# Nanobody substitutions against the repressor YvoA

The target was the HTH-type transcriptional repressor YvoA from Actinomyces.

Target sequence: MSAYVPVRGAEGREVSQTRGMTTSARLRISLDSSSPEPVFSQICSAISSEVTFGRLQPGMRLPTTRALAAELQVAVNTVAKVYRELEIAGFVEGRGRQGTFIVDQSGTAGEREALRFTTSMRDLGLTREQALALVERAWG

Starting nanobody sequence: QLQLVESGGGLVQAGGSLRLSCTASGSTDGWGWFRQGPGKEREFVAVIDRNGRNTYYVDSVKGRFTISRDNAKNTLYLQMNSLKSEDTAVYYCAAARDVLSPVPYWGKGTRVTVSS

The predicted pose of the binder on its target:
């Protein structure tokens, strides 16, 4: 028996503030075997899209690799590879016997954008103080 | 870098239909629509994955809105039928550049007004 928890009532930014309980994610993935896109990439795209756009939220637990593989009728190793790639990219993390969980992307993405910004500002010859002043003005 | 331009917004009577478009300057992975109504926070409306196979909607629009994409034209669509006054909002296009991109790019939005 699986429980589907719709994301609709959890507005993107505020959902992380109100969730304290583990919720199992139900994945609804349709694969196209006639597509030139490998099945591995199709699964990655389906899951990462739901995480990026907020339907799958931090703290939700993904199905086990075996359960998802059985549901999608693909090799377990394919799903395992998907989960590893998603973990490397910062979308999920494995917690041993507890399973694989969606993680908060905002910190990782923000750090990468901050690095890009600071690198660009230094290349333009700006000091840290000048760069911070620009951020304050842009932020409004 | 990735640029998104929405179009198709306008004034429409309740019960009517409207089709929004969003053109991207390059290929995208996950691609979707958000909206922000008067005095409200931006909310998720719909998203579609790279190949168009997997779509997801907020409950309030299921059965009325259909998201689709044409990758040859780098264009995302939102067909909105049976429009209601609560659908009045600025509609934003958002796209992930790559399959593992954690932060979407945003368009400037297109206004939809549903009158009685």
């Amino acid at each position: 028996m699986s429980a589907y928890v719709p994301v609709r009532g959890a507005e993107g930014r505020e959902v992380s503030q109100t969730r304290g309980m583990t919720t199992s994610a139900r994945l609804r993935i349709s694969l196209d075997s006639s597509s030139p896109e490998p099945v591995f990439s199709q699964i990655c795209s389906a899951i990462s899209s739901e995480v990026t756009f907020g339907r799958l939220q931090p703290g939700m637990r993904l199905p086990t690799t075996r359960a998802l593989a059985a549901e999608l009728q693909v090799a377990v190793n394919t799903v395992a590879k998907v989960y590893r790639e998603l973990e490397i990219a910062g979308f999920v993390e494995g917690r041993g016997r507890q399973g694989t969980f969606i993680v908060d992307q905002s910190g990782t993405a923000g750090e990468r954008e901050a690095l890009r910004f600071t690198t660009s500002m230094r290349d333009l010859g700006l000091t840290r103080e000048q760069a911070l002043a620009l951020v304050e003005r842009a932020w409004g | 870098q990735l640029q998104l331009v929405e179009s198709g917004g306008g004034l429409v009577q309740a019960g009517g239909s409207l089709r929004l478009s969003c053109t991207a300057s390059g290929s995208t992975d996950g691609w979707g629509w958000f909206r922000q109504g008067p005095g409200k926070e931006r909310e998720f409306v719909a998203v579609i994955d790279r190949n168009g196979r997997n779509t997801y909607y907020v409950d309030s629009v299921k059965g009325r809105f259909t998201i689709s994409r044409d990758n040859a034209k780098n264009t995302l669509y939102l067909q909105m039928n049976s429009l209601k006054s609560e659908d009045t909002a600025v509609y934003y296009c958002a796209a992930a550049r790559d399959v593992l991109s954690p932060v979407p790019y945003w368009g400037k939005g297109t206004r939809v007004t549903v009158s009685s």

All structures and binding outcomes described here were computed, and none was measured. Residues are numbered sequentially along each chain, not by an antibody scheme.

The site centred on the target's helix from Phe40 to Phe53. In the starting complex, binder Phe34, Val47 and Ala94 gathered around target Phe53. The binder's second hypervariable loop, CDR2, met the target loop from Arg28 to Asp32, while CDR3 lay across the helix and reached target Ala89 and Phe91.

## Design 1: Asn51 to Glu and Ser101 to Arg

Incorporating Asn51 to Glu and Ser101 to Arg reduced predicted affinity relative to the starting design. Binder Asn51 had grazed target Glu37 and Gln42, and the backbone of Ser101 had hydrogen-bonded to target Thr52. The variant could not be placed reliably. Repulsion between the new glutamate and target Glu37 was plausible, as was crowding by arginine, but their effects could not be separated.

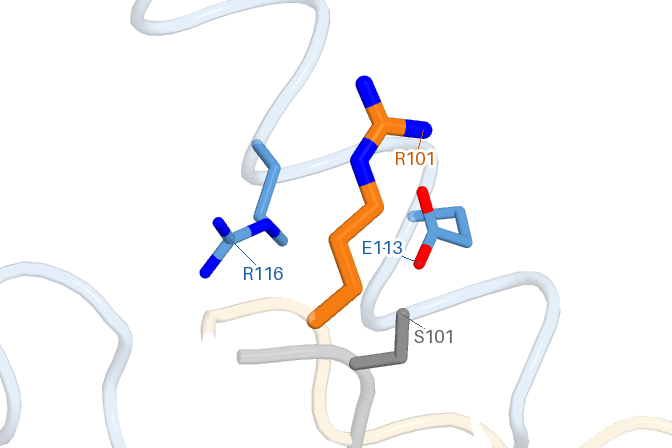
Binder Ser101 to Arg with target Glu113 and Arg116, showing the old side chain in gray, the new one in orange and target residues in blue. In every panel, a dashed line is a polar contact in that particular model; a bond that most other predictions lack is treated as absent in the text.

## Design 2: Gly30 to Asp and Trp31 to Met

Modelled binding after Gly30 to Asp and Trp31 to Met was worse than that of the starting design. Both residues, in the binder's CDR1 region, had lightly touched target Phe53, and Gly30 also bordered target Ser49. No dependable bound arrangement emerged, and such faint original contacts did not explain the loss.

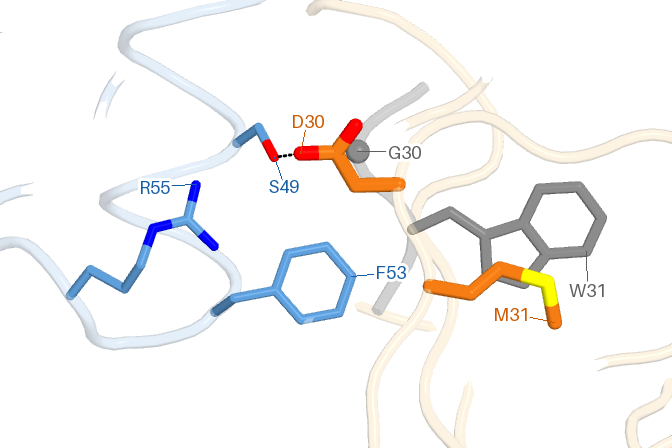
Binder Gly30 to Asp and Trp31 to Met, with target Ser49, Phe53 and Arg55.

## Design 3: Gly30 to Gln and Leu100 to Gly

When Gly30 to Gln and Leu100 to Gly were introduced, the computed verdict for binding was impairment. Binder Gly30 had been marginal to the interface, whereas Leu100 in CDR3 had rested against target Ala89 and Phe91. Glycine has no side chain to cover that nonpolar patch. This was a possible cause, although the new complex was uncertain and the glutamine could have contributed.

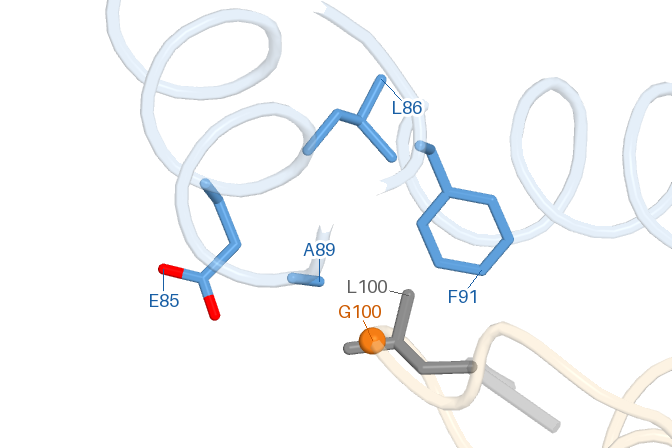
Binder Leu100 to Gly, with target Glu85, Leu86, Ala89 and Phe91.

## Design 4: Asn51 to Tyr and Arg53 to Gly

With Asn51 to Tyr and Arg53 to Gly, the target was predicted to be held about as tightly as before. In CDR2, Tyr51 lay against target Glu37, Ser41, Gln42 and Ser45, covering far more than asparagine had. Gly53, however, gave up the arginine's packing against target Ser30 and its salt bridge to target Asp32. Among other shifts, binder Arg50 lost its salt bridge to target Glu37. Gains and losses may have cancelled, and the starting design remained the best design so far.

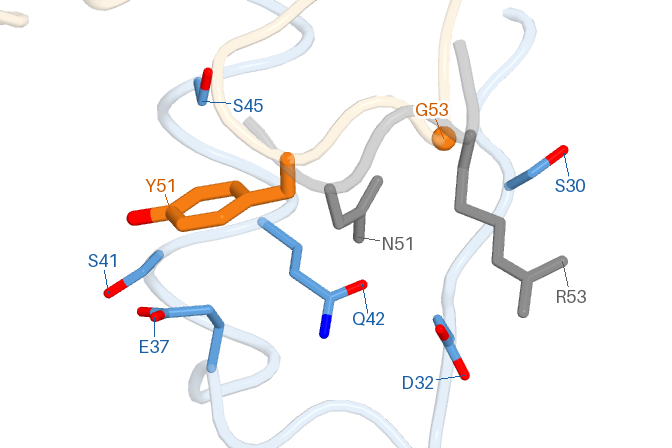
Binder Asn51 to Tyr and Arg53 to Gly, with target Ser30, Asp32, Glu37, Ser41, Gln42 and Ser45.

## Design 5: Leu100 to Glu

Incorporating Leu100 to Glu lowered the expected affinity. The leucine had covered target Ala89 and Phe91, and with glutamate the binder found no well-defined position. Burying a carboxylate against nonpolar side chains strips away its water without supplying a partner, which probably made it a poor match here.

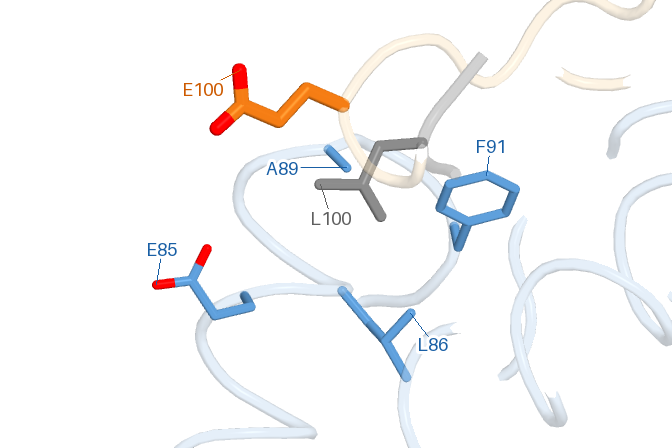
Binder Leu100 to Glu, with target Glu85, Leu86, Ala89 and Phe91.

## Design 6: Asn54 to Leu

Predicted binding after Asn54 to Leu was worse than that of the best design so far. Binder Asn54 had nestled against target Ile29 and Ser30 and hydrogen-bonded to the Ser30 backbone. Leucine is similar in size, but its side chain cannot make that bond. The variant's placement was unresolved, so the need for a polar group here remained an inference.

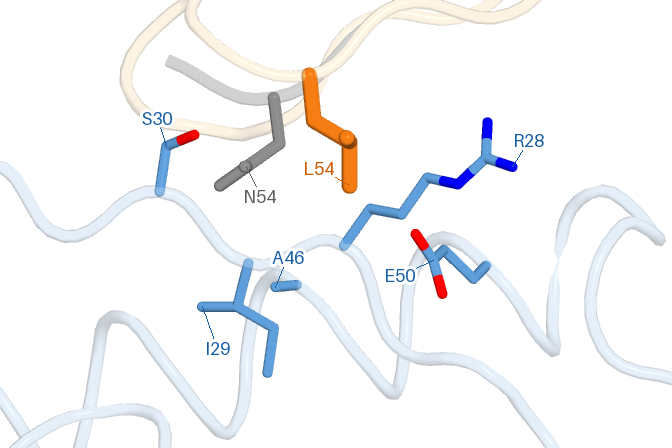
Binder Asn54 to Leu, with target Arg28, Ile29, Ser30, Ala46 and Glu50.

## Design 7: Leu100 to Val

Once Leu100 to Val was introduced, the prediction was for impaired binding. No trustworthy complex was obtained. Valine kept the nonpolar character of leucine, but it is shorter and branches next to the backbone, so it may have failed to reach target Ala89 and Phe91.

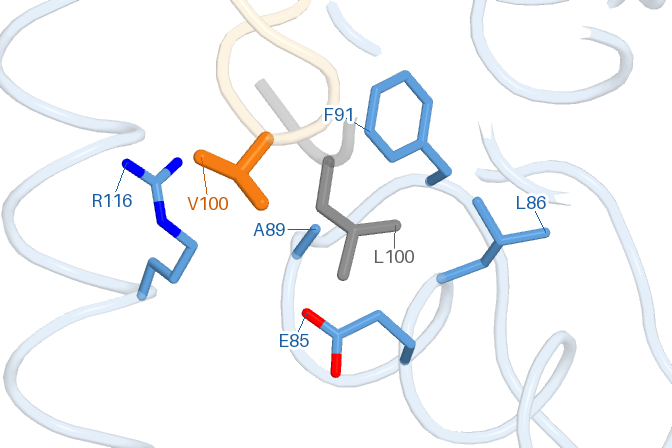
Binder Leu100 to Val, with target Glu85, Leu86, Ala89, Phe91 and Arg116.

## Design 8: Val47 to Ile and Leu100 to Ile

With Val47 to Ile and Leu100 to Ile, the target was expected to be held more weakly. Binder Val47 had leaned on target Phe53, and Leu100 on target Ala89 and Phe91. Both substitutions preserved hydrophobicity, yet the binding geometry became uncertain. Shape therefore seemed to matter at one or both positions, and the starting design was kept.

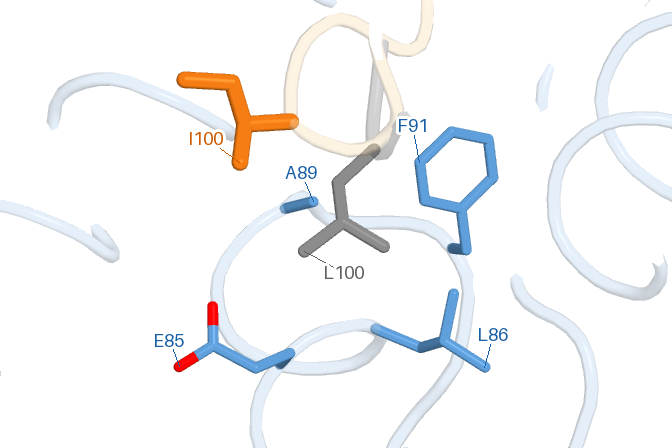
Binder Leu100 to Ile, with target Glu85, Leu86, Ala89 and Phe91.

## Design 9: Leu100 to Phe

Incorporating Leu100 to Phe greatly boosted predicted affinity. The phenylalanine kept the contacts with target Ala89 and Phe91 and extended to target Glu85 and Leu86, although binder Val103 parted from target Ala109. A broad aromatic ring probably filled this largely nonpolar patch more completely than leucine, consistent with the poorer results for smaller, charged or beta-branched replacements. This became the best design so far, and Phe100 was carried forward.

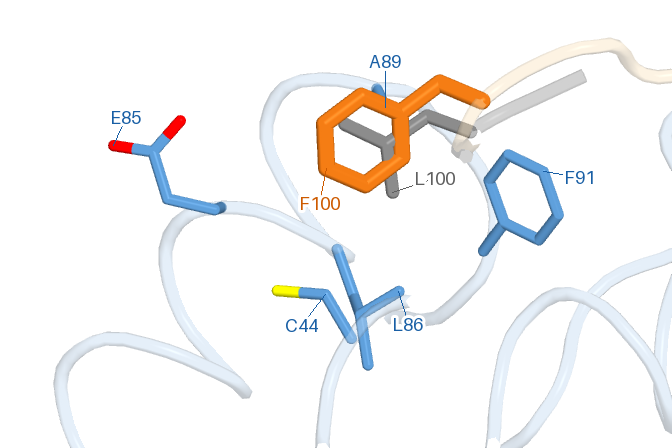
Binder Leu100 to Phe, with target Cys44, Glu85, Leu86, Ala89 and Phe91.

## Design 10: Asp49 to Pro

Computed binding after Asp49 to Pro was better than that of the Phe100 design. Old and new residues alike only skimmed the target helix around Ser45, Ala46 and Ser49. Further along CDR2, binder Asn51 gained hydrogen bonds to target Gln42 and the Ser30 backbone, and binder Asn54 bonded to the backbone of target Arg28. Binder Phe44 and Arg53 lost some contact. Replacing the aspartate may have let the loop settle more favorably, and Pro49 joined Phe100 in the best design so far.

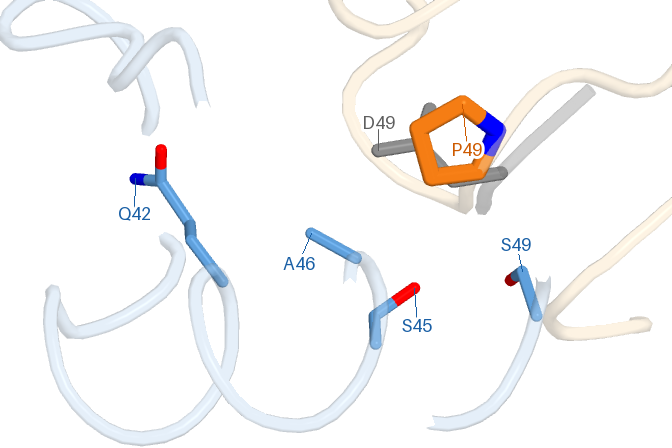
Binder Asp49 to Pro, with target Gln42, Ser45, Ala46 and Ser49.

## Design 11: Val47 to Tyr

When Val47 to Tyr was introduced, the modelled verdict was weaker binding. Tyrosine still met target Phe53 and also reached target Ser49 and Glu50. However, binder Ala94 came away from target Phe53, binder Phe100 from target Phe91, and binder Arg50 lost its backbone hydrogen bond to target Ser45. The larger ring seemed to gain local contact by disturbing the fit elsewhere.

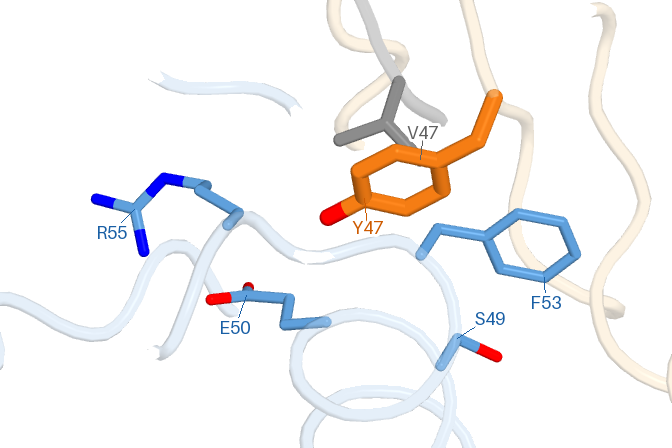
Binder Val47 to Tyr, with target Ser49, Glu50, Phe53 and Arg55.

## Design 12: Ala95 to Leu

With Ala95 to Leu, the target was predicted to be held far more weakly. Binder Ala95, at the base of CDR3, had only brushed target Phe53, and the variant had no convincing placement. That slight contact did not explain so large a loss, though leucine may have crowded the loop's base.

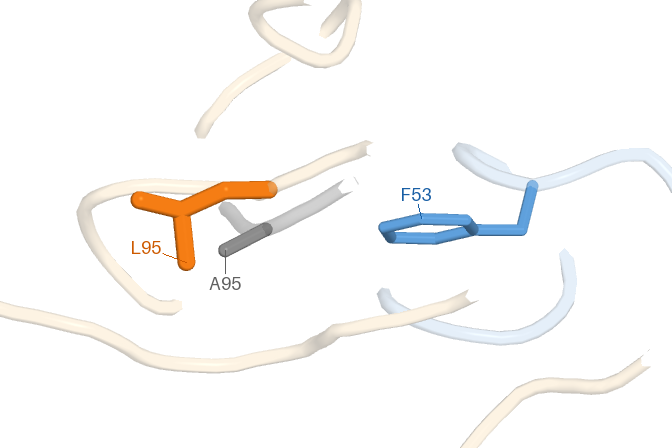
Binder Ala95 to Leu, with target Phe53.

## Design 13: Pro49 to Ser

Incorporating Pro49 to Ser left predicted affinity about the same. Serine made the same glancing contacts with target Ser45, Ala46 and Ser49. Binder Asn54 exchanged its hydrogen bond to the target Arg28 backbone for packing against target Ala46. The earlier gain at this position thus probably owed more to removing aspartate than to proline's rigidity. The best design so far kept Pro49.

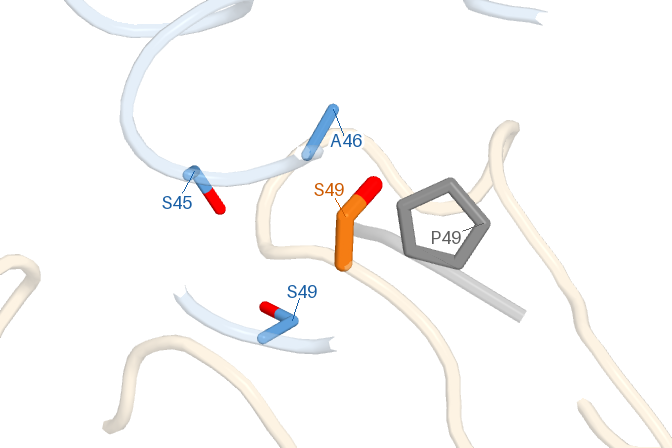
Binder Pro49 to Ser, with target Ser45, Ala46 and Ser49.

## Design 14: Pro49 to Trp and Tyr56 to Glu

Expected binding after Pro49 to Trp and Tyr56 to Glu was far worse than that of the best design so far. Binder Pro49 had bordered the central helix, and Tyr56 had lain against target Arg55. The new interface could not be established. Tryptophan may have been too bulky, while glutamate removed an aromatic surface and could have been repelled by target Glu50. Neither substitution was tested alone.

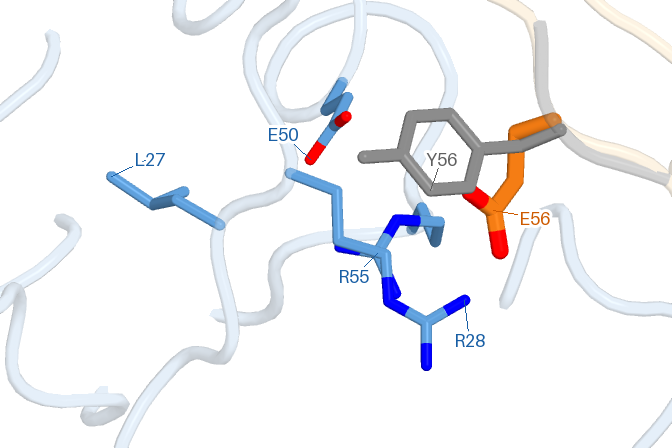
Binder Tyr56 to Glu, laid onto the earlier design's pose, with target Leu27, Arg28, Glu50 and Arg55.

## Design 15: Asp29 to Lys and Phe100 to Arg

When Asp29 to Lys and Phe100 to Arg were introduced, the computed verdict was severe impairment. Binder Asp29 had hydrogen-bonded to target Ser45, and Phe100 had sat among target Cys44, Glu85, Leu86, Ala89 and Phe91. The variant's orientation was unreliable. A charge on that patch would be expected to cost binding, as with Glu100, but the charge reversal at binder position 29 may have shared the blame.

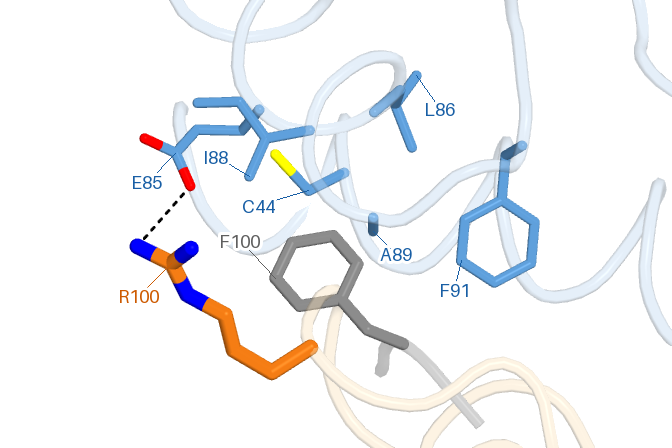
Binder Phe100 to Arg, with target Cys44, Glu85, Leu86, Ile88, Ala89 and Phe91.

## Design 16: Arg53 to Ser

With Arg53 to Ser, the modelled hold on the target was much weaker. The arginine had pressed against target Ser30 and Asp32 and formed a salt bridge with the latter, whereas serine scarcely reached either. Binder Asn51 and Asn54 also lost hydrogen bonds to the backbone of that target loop. The long, positive side chain apparently helped to anchor its CDR2 neighbors.

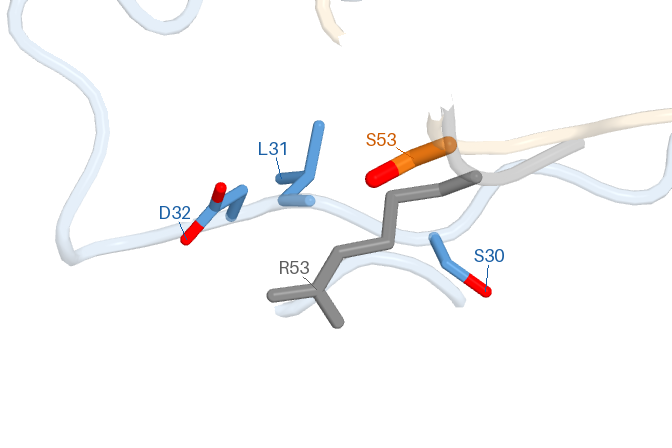
Binder Arg53 to Ser, with target Ser30, Leu31 and Asp32.

## Design 17: Pro49 to Ser and Pro104 to Leu

Incorporating Pro49 to Ser and Pro104 to Leu raised predicted affinity. In CDR3, Pro104 had rested on target Thr52, while leucine reached both Thr52 and Phe53. Binder Phe44 also regained contact with target Phe53, although binder Ser101 lost its backbone hydrogen bond to target Thr52. Serine at position 49 again touched the helix only lightly and had been neutral alone, so the gain probably came from the leucine's added nonpolar contact. Both substitutions entered the best design so far.

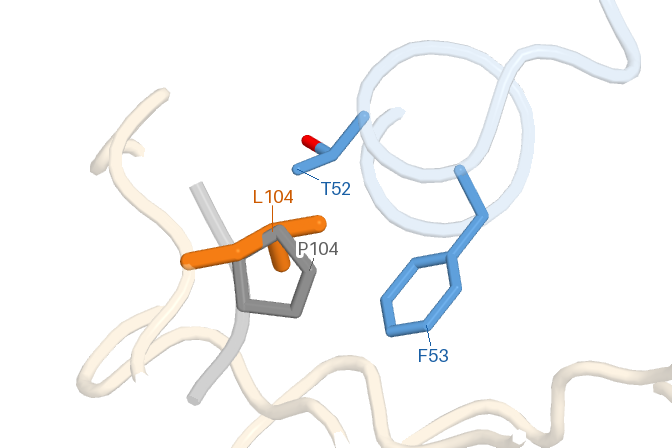
Binder Pro104 to Leu, with target Thr52 and Phe53.

## Design 18: Trp31 to Met and Arg53 to Gly

Predicted binding after Trp31 to Met and Arg53 to Gly was far worse than that of the best design so far. Methionine, like tryptophan, only grazed target Phe53. Glycine lost the salt bridge to target Asp32 and a hydrogen bond to the target Leu31 backbone. The resemblance to Arg53 to Ser pointed to the missing arginine, without clearing the methionine. Gly53 had been tolerated in design 4, perhaps because Tyr51 compensated there.

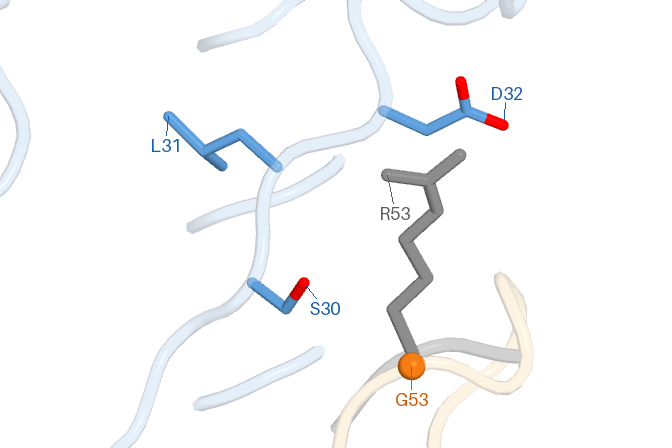
Binder Arg53 to Gly, with target Ser30, Leu31 and Asp32.

## The resulting nanobody

Design 17 ranked best overall, with a confidently modelled interface and far better predicted binding than the start. Its net substitutions were Asp49 to Ser, Leu100 to Phe and Pro104 to Leu.

Final sequence: QLQLVESGGGLVQAGGSLRLSCTASGSTDGWGWFRQGPGKEREFVAVISRNGRNTYYVDSVKGRFTISRDNAKNTLYLQMNSLKSEDTAVYYCAAARDVFSPVLYWGKGTRVTVSS

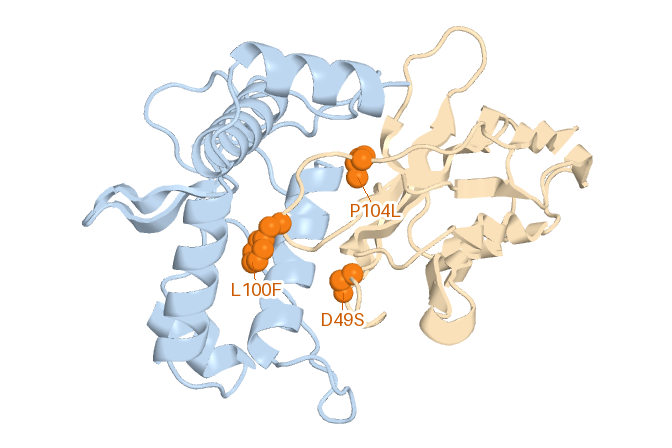
The whole final complex, with the target in pale blue, the binder in pale orange and the side chains that differ from the start as orange spheres.

## What this target wanted from a binder

The predictions most clearly favored phenylalanine at binder position 100, against the target patch around Leu86, Ala89 and Phe91. Around target Phe53 they favored a nonpolar enclosure of binder Phe34, Phe44, Val47, Ala94 and Leu104, with position 47 kept compact and position 95 small.

At the target loop from Arg28 to Asp32, the preference was polar: binder Arg53 to pair with target Asp32, and binder Asn54 to bond with the loop's backbone. At binder position 49, proline ranked above aspartate, and serine served equally well. Binder Asp29 and Tyr56 hydrogen-bonded to target Ser45 and Glu50, respectively, although neither was varied alone.

The predictions argued against shortening or charging binder position 100, adding bulk at 47 or 95, making 54 nonpolar, and removing Arg53 without compensating contacts.